# A nanobody against a Nudix hydrolase domain

The target, a Nudix hydrolase domain-containing protein from the Terrabacteria group: MGRKDYYHEPDAPKPNSIIPAASAVVLNHDGKILLHKRKDNALWSLPGGAMELGESIEKTIIREVKEETGLDVMVEKLIGIYTDPGHLIAYDDGEIRQQFSICFECKVTGGELSVSDESHQVGFFGVEEIEQLDMHPAQRIRINDYLKQQDRAFIR

The starting nanobody: QVQLVESGGGLVQAGGSLRLSCAASGRTDSIYLMGWFRQAPGKEREFVAAIFSRSGNTYYADSVKGRFTISRDNAKNTVYLQMNSLKPEDTAVYYCAAFVDDDDDDSDSFKWYWGQGTQVTVSS

Computed backbone of the complex, before any changes:
């Protein structure tokens, strides 16, 4: 297995890495949410990924959505900042990454939906459809935070 | 709160079969998924199998695919792990786990609940 998630587990290894990342709740004109089914774990996830040197976090999410799904988006607002130290990802190369994710609400502005090399499927889902999807809890929490529609961003 | 009680562990010969059970009680309507982890002496706990409450979809660690089957009895809030073709390296304490939508503390997040574990020993 190329990675292992630890979520509030008592025997989790110590982190040795923090990398800023972004994720997005991307909405179409019907208010449905963009998700992709990852090949590495077969779970549905928000699009997103790690910040690269030389880009802002806004550029990061726009780039990641384009790469993973083919869509052009604009950032509407900040949903929240997710830095739960109980959520770690261990990789085969010895990296143990503590989560630092910034989640945005985004609106589709163009492009054509396509399935990337890293996904089995991609699509837009309504709230009731999403309840039936298999997702990592961290992804579920971000969607739930979006659905609360509060004015102030979540600090998690 | 969710309480988990495992049963069905024991000693079995290599190549044999064993079925573990885990009964859940308490606020079981908040369970997102249930599953099994195992821990051999001196090793980290490792994932074995899981079943999602809503979809019923099952997921397995590579080391057990094709040999172990997780299932659920919805009427009893019980999950089962059917373990076939057992090997000495399957020897471990097996823990039932439930991932629960728990909003009663300073975290608005999901939380693991664990059983006390049941020993499985596979002799060669």

The site combines the target's N-terminal stretch, A42 and L43, and the region from E131 to R156. The binder's CDR2 gathers around target D134, with S55, N57 and Y59 hydrogen bonding to it. CDR3 lies against target Y7, P137, R140 and I141, while Y32 of CDR1 and some framework residues add further contacts. Numbering runs sequentially along each chain rather than following an antibody scheme.

Every structure here is a model, and every binding outcome is a prediction drawn from such models, not a measurement. Each variant is compared with the template, the best design so far, which changes only when a variant beats it.

## CDR3 and position 52 of CDR2

How should the D108P variant rank against the starting template?

Result: Far above it in predicted binding. Binder D108 forms a salt bridge with target K148, whereas proline packs against target I141 and R156, and the backbone of binder D105 now hydrogen bonds to K148. Proline offers a nonpolar ring and restricts the backbone, which may settle this acidic loop into a useful shape. D108P enters the template.

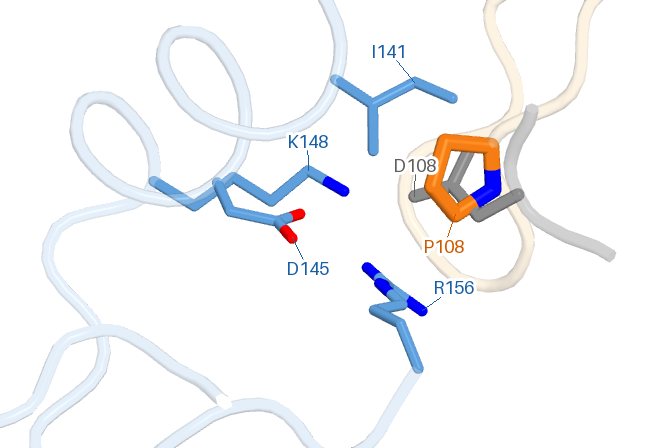
D108P near target I141, D145, K148 and R156, with the old side chain gray, the new one orange and target residues blue. In every panel, a dashed line is a polar contact in that particular model; only those that persist from model to model count as bonds in the text.

How does F52V/F110L compare with the template in affinity?

Result: It is predicted to fall far short. In the template, binder F52 rests on target L43 and D134, and binder F110 on P137, R140 and I141. The variant has no reliable docked position. Both mutations shrink an aromatic ring to an aliphatic group, and their effects cannot be separated here.

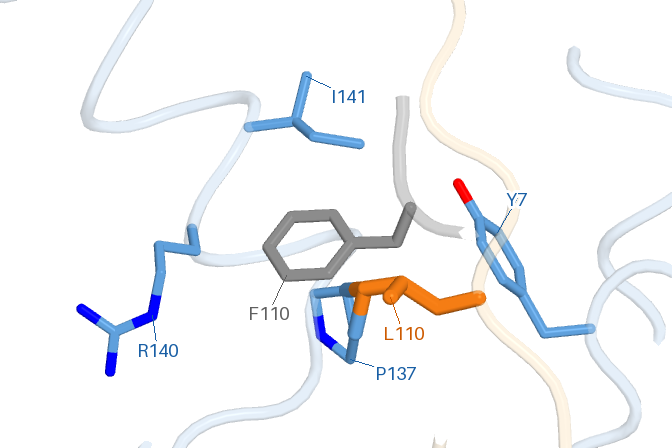
F110L with target Y7, P137, R140 and I141.

Does F52V/F99L improve or worsen binding?

Result: It improves predicted binding. Valine at 52 keeps target D134 but loses L43, and leucine at 99 keeps P137 but loses Y7. Meanwhile, binder F110 gains a backbone hydrogen bond to target Y7, so the smaller side chains may let CDR3 sit differently. Neither earns the credit alone, although tolerance of V52 here casts suspicion on F110L in the previous pair. Both mutations join the template.

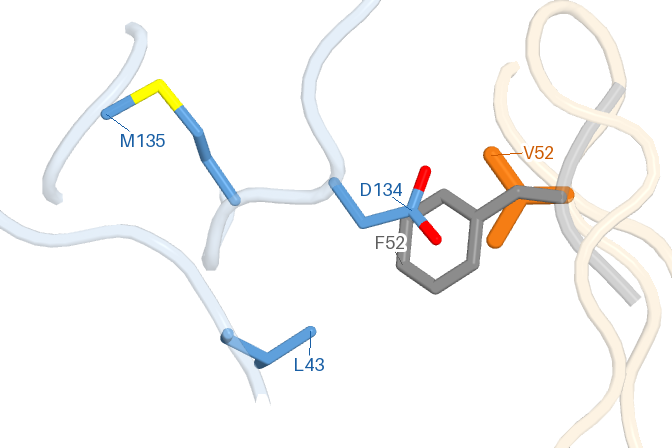
F52V with target L43, D134 and M135.

What does V52K/S109D do to affinity?

Result: It sharply reduces predicted affinity. Binder V52 packs against target D134, and binder S109 grazes Y7 and I141. Lysine might seem a natural partner for D134, but the variant yields no dependable complex. Either new charge could be hard to accommodate at a close-fitting surface.

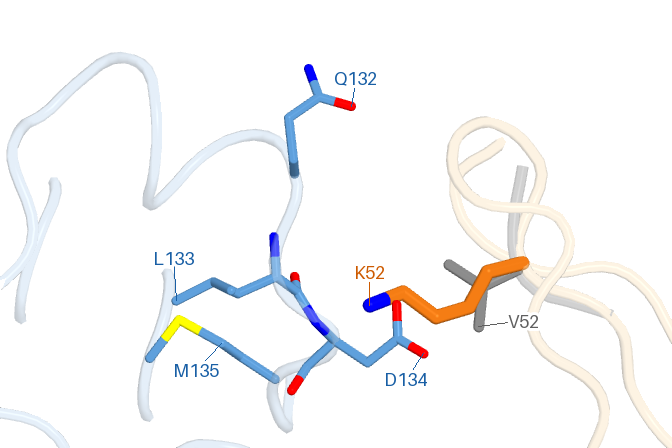
V52K laid onto the earlier pose, with target Q132, L133, D134 and M135.

## The loops facing D134, Y7 and I141

Does S55N/W112D bind more tightly or more loosely than the template?

Result: Much more loosely, according to the model. Binder S55 hydrogen bonds to target D134, while binder W112 bonds to the backbone of Y7 and packs on H8 and E9. The variant docks differently, with N55 against target Q149 and D112 finding no stable partner. Replacing a broad ring with an acid near target E9 is a plausible cause, but losing the serine may matter too.

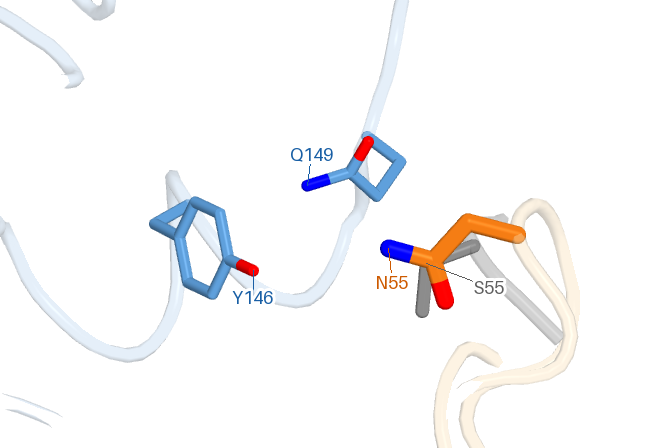
S55N with the old binder laid onto the new pose, beside target Y146 and Q149.

Where should F110Y rank against the template?

Result: Far below it in the prediction. Binder F110 packs against target Y7, P137, R140 and I141, besides making its backbone bond to Y7. Tyrosine adds only a hydroxyl, yet no convincing pose emerges on this template. The contacts do not explain why.

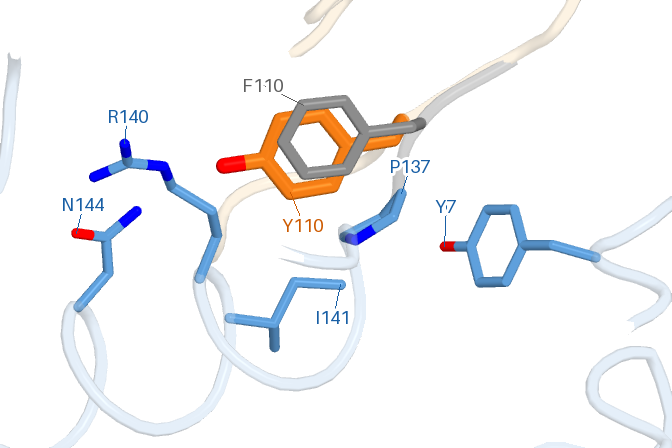
F110Y laid onto the earlier pose, with target Y7, P137, R140, I141 and N144.

How does S109G compare in affinity?

Result: Its expected affinity is far lower. Binder S109 only brushes target Y7 and I141, but with glycine the complex cannot be modelled with confidence. Glycine frees the backbone, so serine may matter more for loop shape than for direct contact.

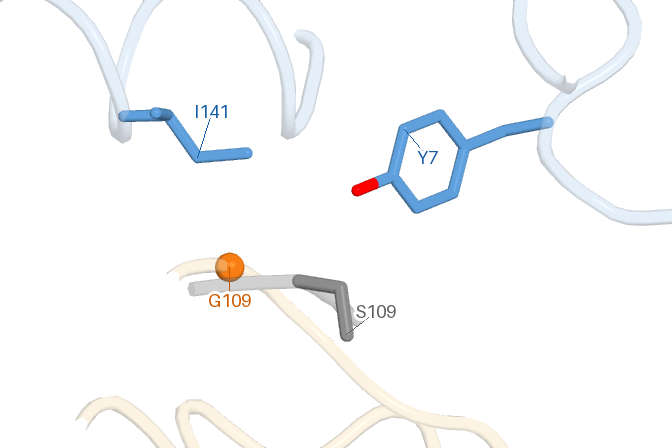
S109G with target Y7 and I141.

Does S109K help or hurt binding?

Result: It hurts predicted binding badly. Putting a long, charged chain in place of the binder's small serine, next to target Y7 and I141, again leaves the docking uncertain. Together with glycine and the aspartate pair, this suggests a position that needs both modest size and some backbone restraint.

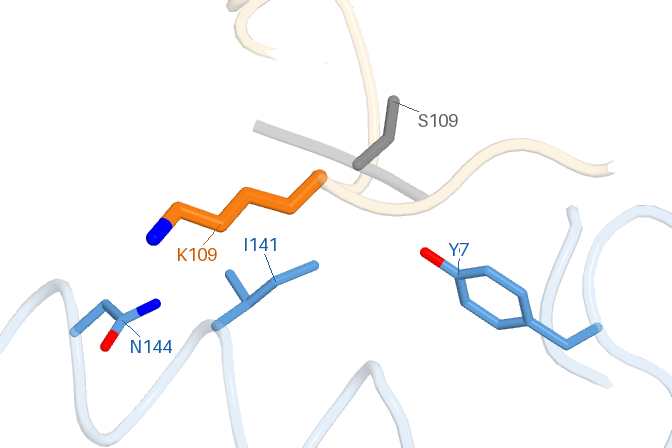
S109K laid onto the earlier pose, with target Y7, I141 and N144.

What does N57S do to affinity?

Result: It lowers computed affinity greatly. Binder N57 hydrogen bonds to target D134, and the variant has no trustworthy pose. Serine can also donate a hydrogen bond, but it is shorter and may not reach the carboxylate from here.

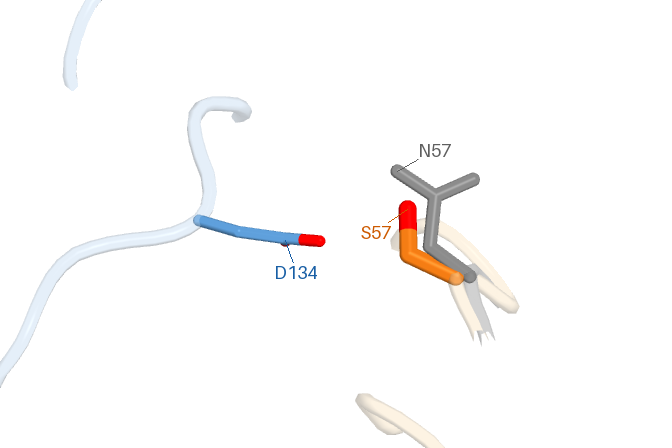
N57S laid onto the earlier pose, with target D134.

Is F110I a tighter or a looser binder than the template?

Result: Far looser, by prediction. The binder's phenylalanine spans target Y7, P137, R140 and I141, whereas isoleucine gives no settled binding mode. Its branched chain is hydrophobic but probably cannot cover this patch as a flat ring does.

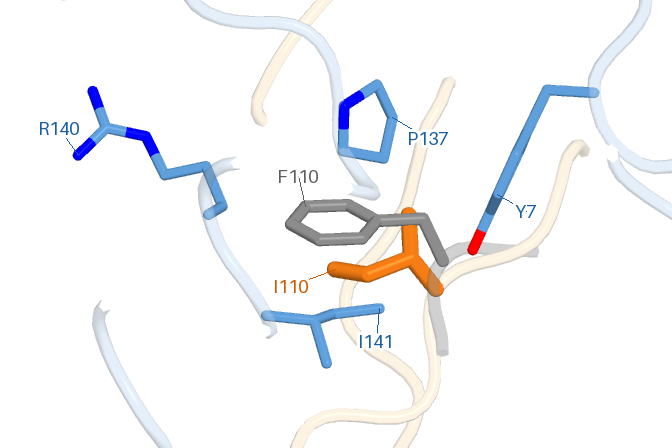
F110I laid onto the earlier pose, with target Y7, P137, R140 and I141.

## The rim of the site and the CDR2 turn

How should S107K rank?

Result: Above the template in modelled binding. At binder position 107, serine and lysine alike make only glancing contact with target R156. The new contacts appear elsewhere, as framework E44 forms a salt bridge with target K4 and recovers a hydrogen bond to Y6. Lysine may offset the negative charge of CDR3, but local contacts do not account for the gain. S107K is carried forward.

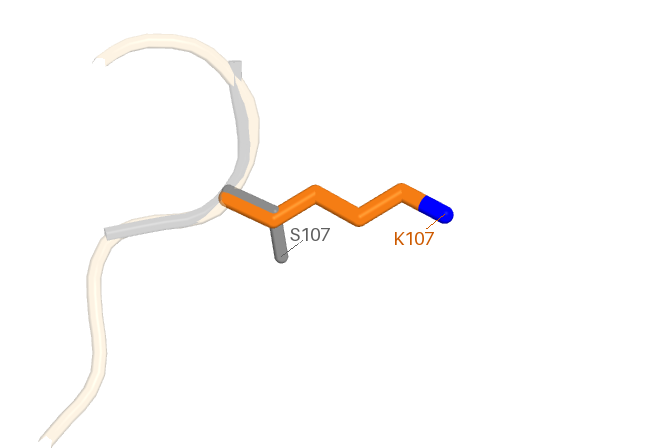
S107K, with no target residue close enough to be drawn.

How does R54N compare with this template?

Result: It matches the template closely in predicted affinity. Binder R54 skims target E131 and Q132, while asparagine hydrogen bonds to the backbone of E131. Binder L99 also picks up packing on target Y7, and W112 on H8. These additions may simply balance the loss of a positive charge near an acidic residue. The template keeps R54.

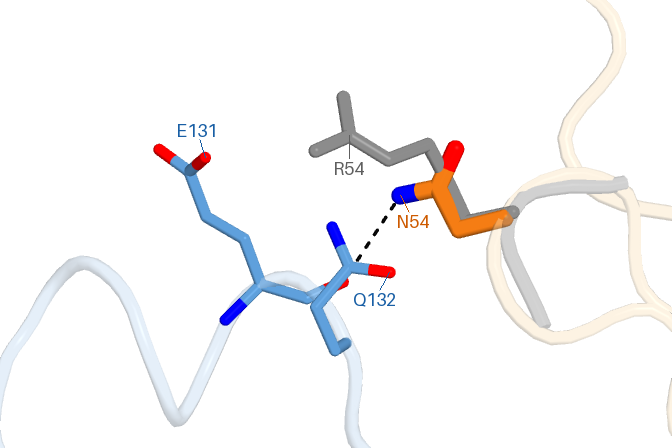
R54N with target E131 and Q132.

Does S55Y improve or worsen binding?

Result: It worsens predicted binding severely. Binder S55 hydrogen bonds to target D134, and with tyrosine no credible complex forms. The hydroxyl survives, but at the end of a bulky ring that probably cannot place it in the same spot. The earlier pair containing S55N also lost this bond.

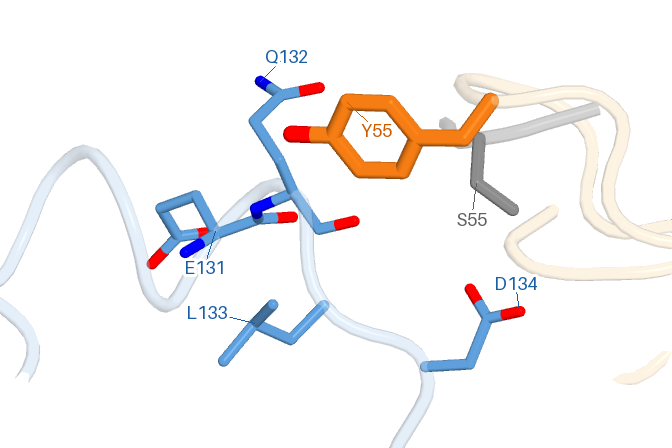
S55Y laid onto the earlier pose, with target E131, Q132, L133 and D134.

## The hydrophobic patches at L43 and P137

What does V52F/R54N/F110Y do to affinity?

Result: It raises predicted affinity. Binder F52 regains target L43 alongside D134, and N54 bonds to the backbone of E131. Binder Y110 retains the packing on target Y7, P137, R140 and I141, and its backbone now bonds to H8 as well as Y7. All three mutations enter the template.

No single mutation can claim this gain. R54N alone is neutral, and F110Y alone fares very poorly on an earlier template with V52, R54 and S107. The effect of tyrosine therefore seems to depend on the rest of the binder.

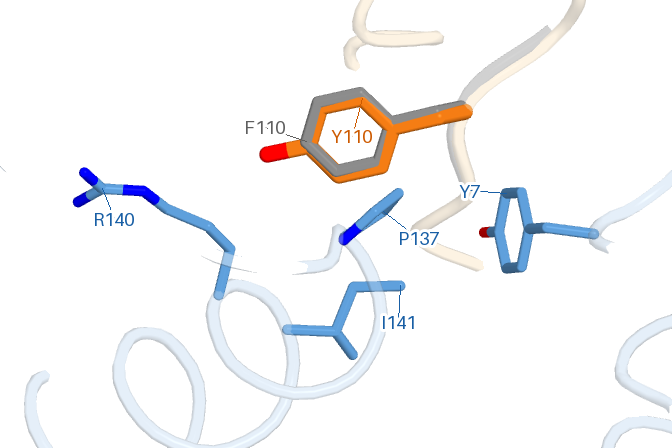
F110Y with target Y7, P137, R140 and I141.

Does Y110L bind more tightly or more loosely?

Result: Much more loosely in the model. Leucine still packs on target P137, R140 and I141 and keeps the backbone bond to Y7, but loses the packing on Y7 and the bond to H8. Hydrogen bonds from binder Y32 to target R140 and from the D106 backbone to R156 also disappear. Binder Q39 gains a bond to target D11 and W112 packs on Y7, evidently without compensating. As with isoleucine, an aliphatic chain appears unable to replace the ring, and Y110 stays.

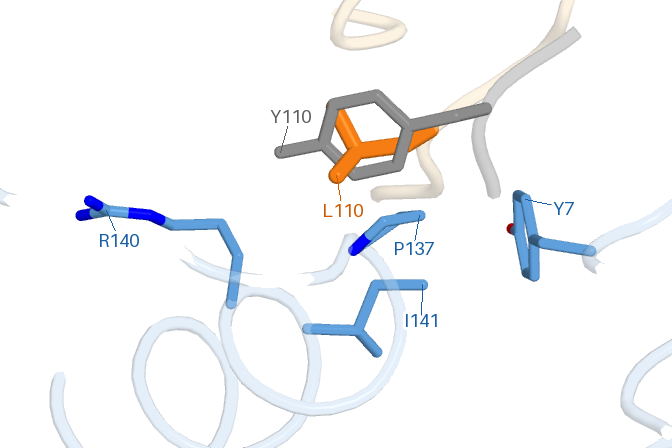
Y110L with target Y7, P137, R140 and I141.

## What the target wants

The best design carries R54N/F99L/S107K/D108P/F110Y, with F52 restored. Its interface is modelled with confidence, and its predicted binding is far better than that of the start.

Its sequence: QVQLVESGGGLVQAGGSLRLSCAASGRTDSIYLMGWFRQAPGKEREFVAAIFSNSGNTYYADSVKGRFTISRDNAKNTVYLQMNSLKPEDTAVYYCAALVDDDDDDKPSYKWYWGQGTQVTVSS

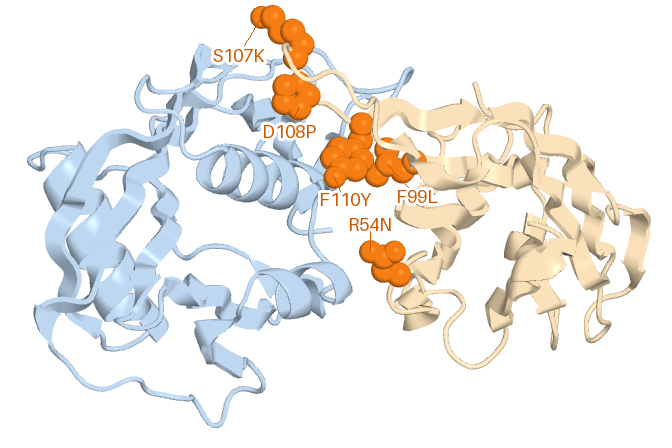
The final complex, with the target pale blue, the binder pale orange and side chains that differ from the start as orange spheres.

Around target D134, the predictions favor hydrogen bond donors of the right length: binder S55 and N57, alongside Y59. Position 52 suits a hydrophobic residue, with phenylalanine reaching target L43 and valine tolerated in some settings. Position 54 accepts arginine or asparagine.

Across target Y7, P137, R140 and I141, they favor an aromatic ring at binder position 110, either phenylalanine or, in the right background, tyrosine. Proline at 108 packs on target I141 and R156, with lysine preferred before it and serine after it. Binder L99 and W112 flank target Y7, although both positions are tested only in pairs, and the unchanged Y32 and E44 complete the main polar contacts.

The predictions argue against aliphatic residues at 110, glycine or lysine at 109, a bulky ring at 55 and a shorter donor at 57. New charges at 52 and 112 are also suspect, on the weaker evidence of paired mutations.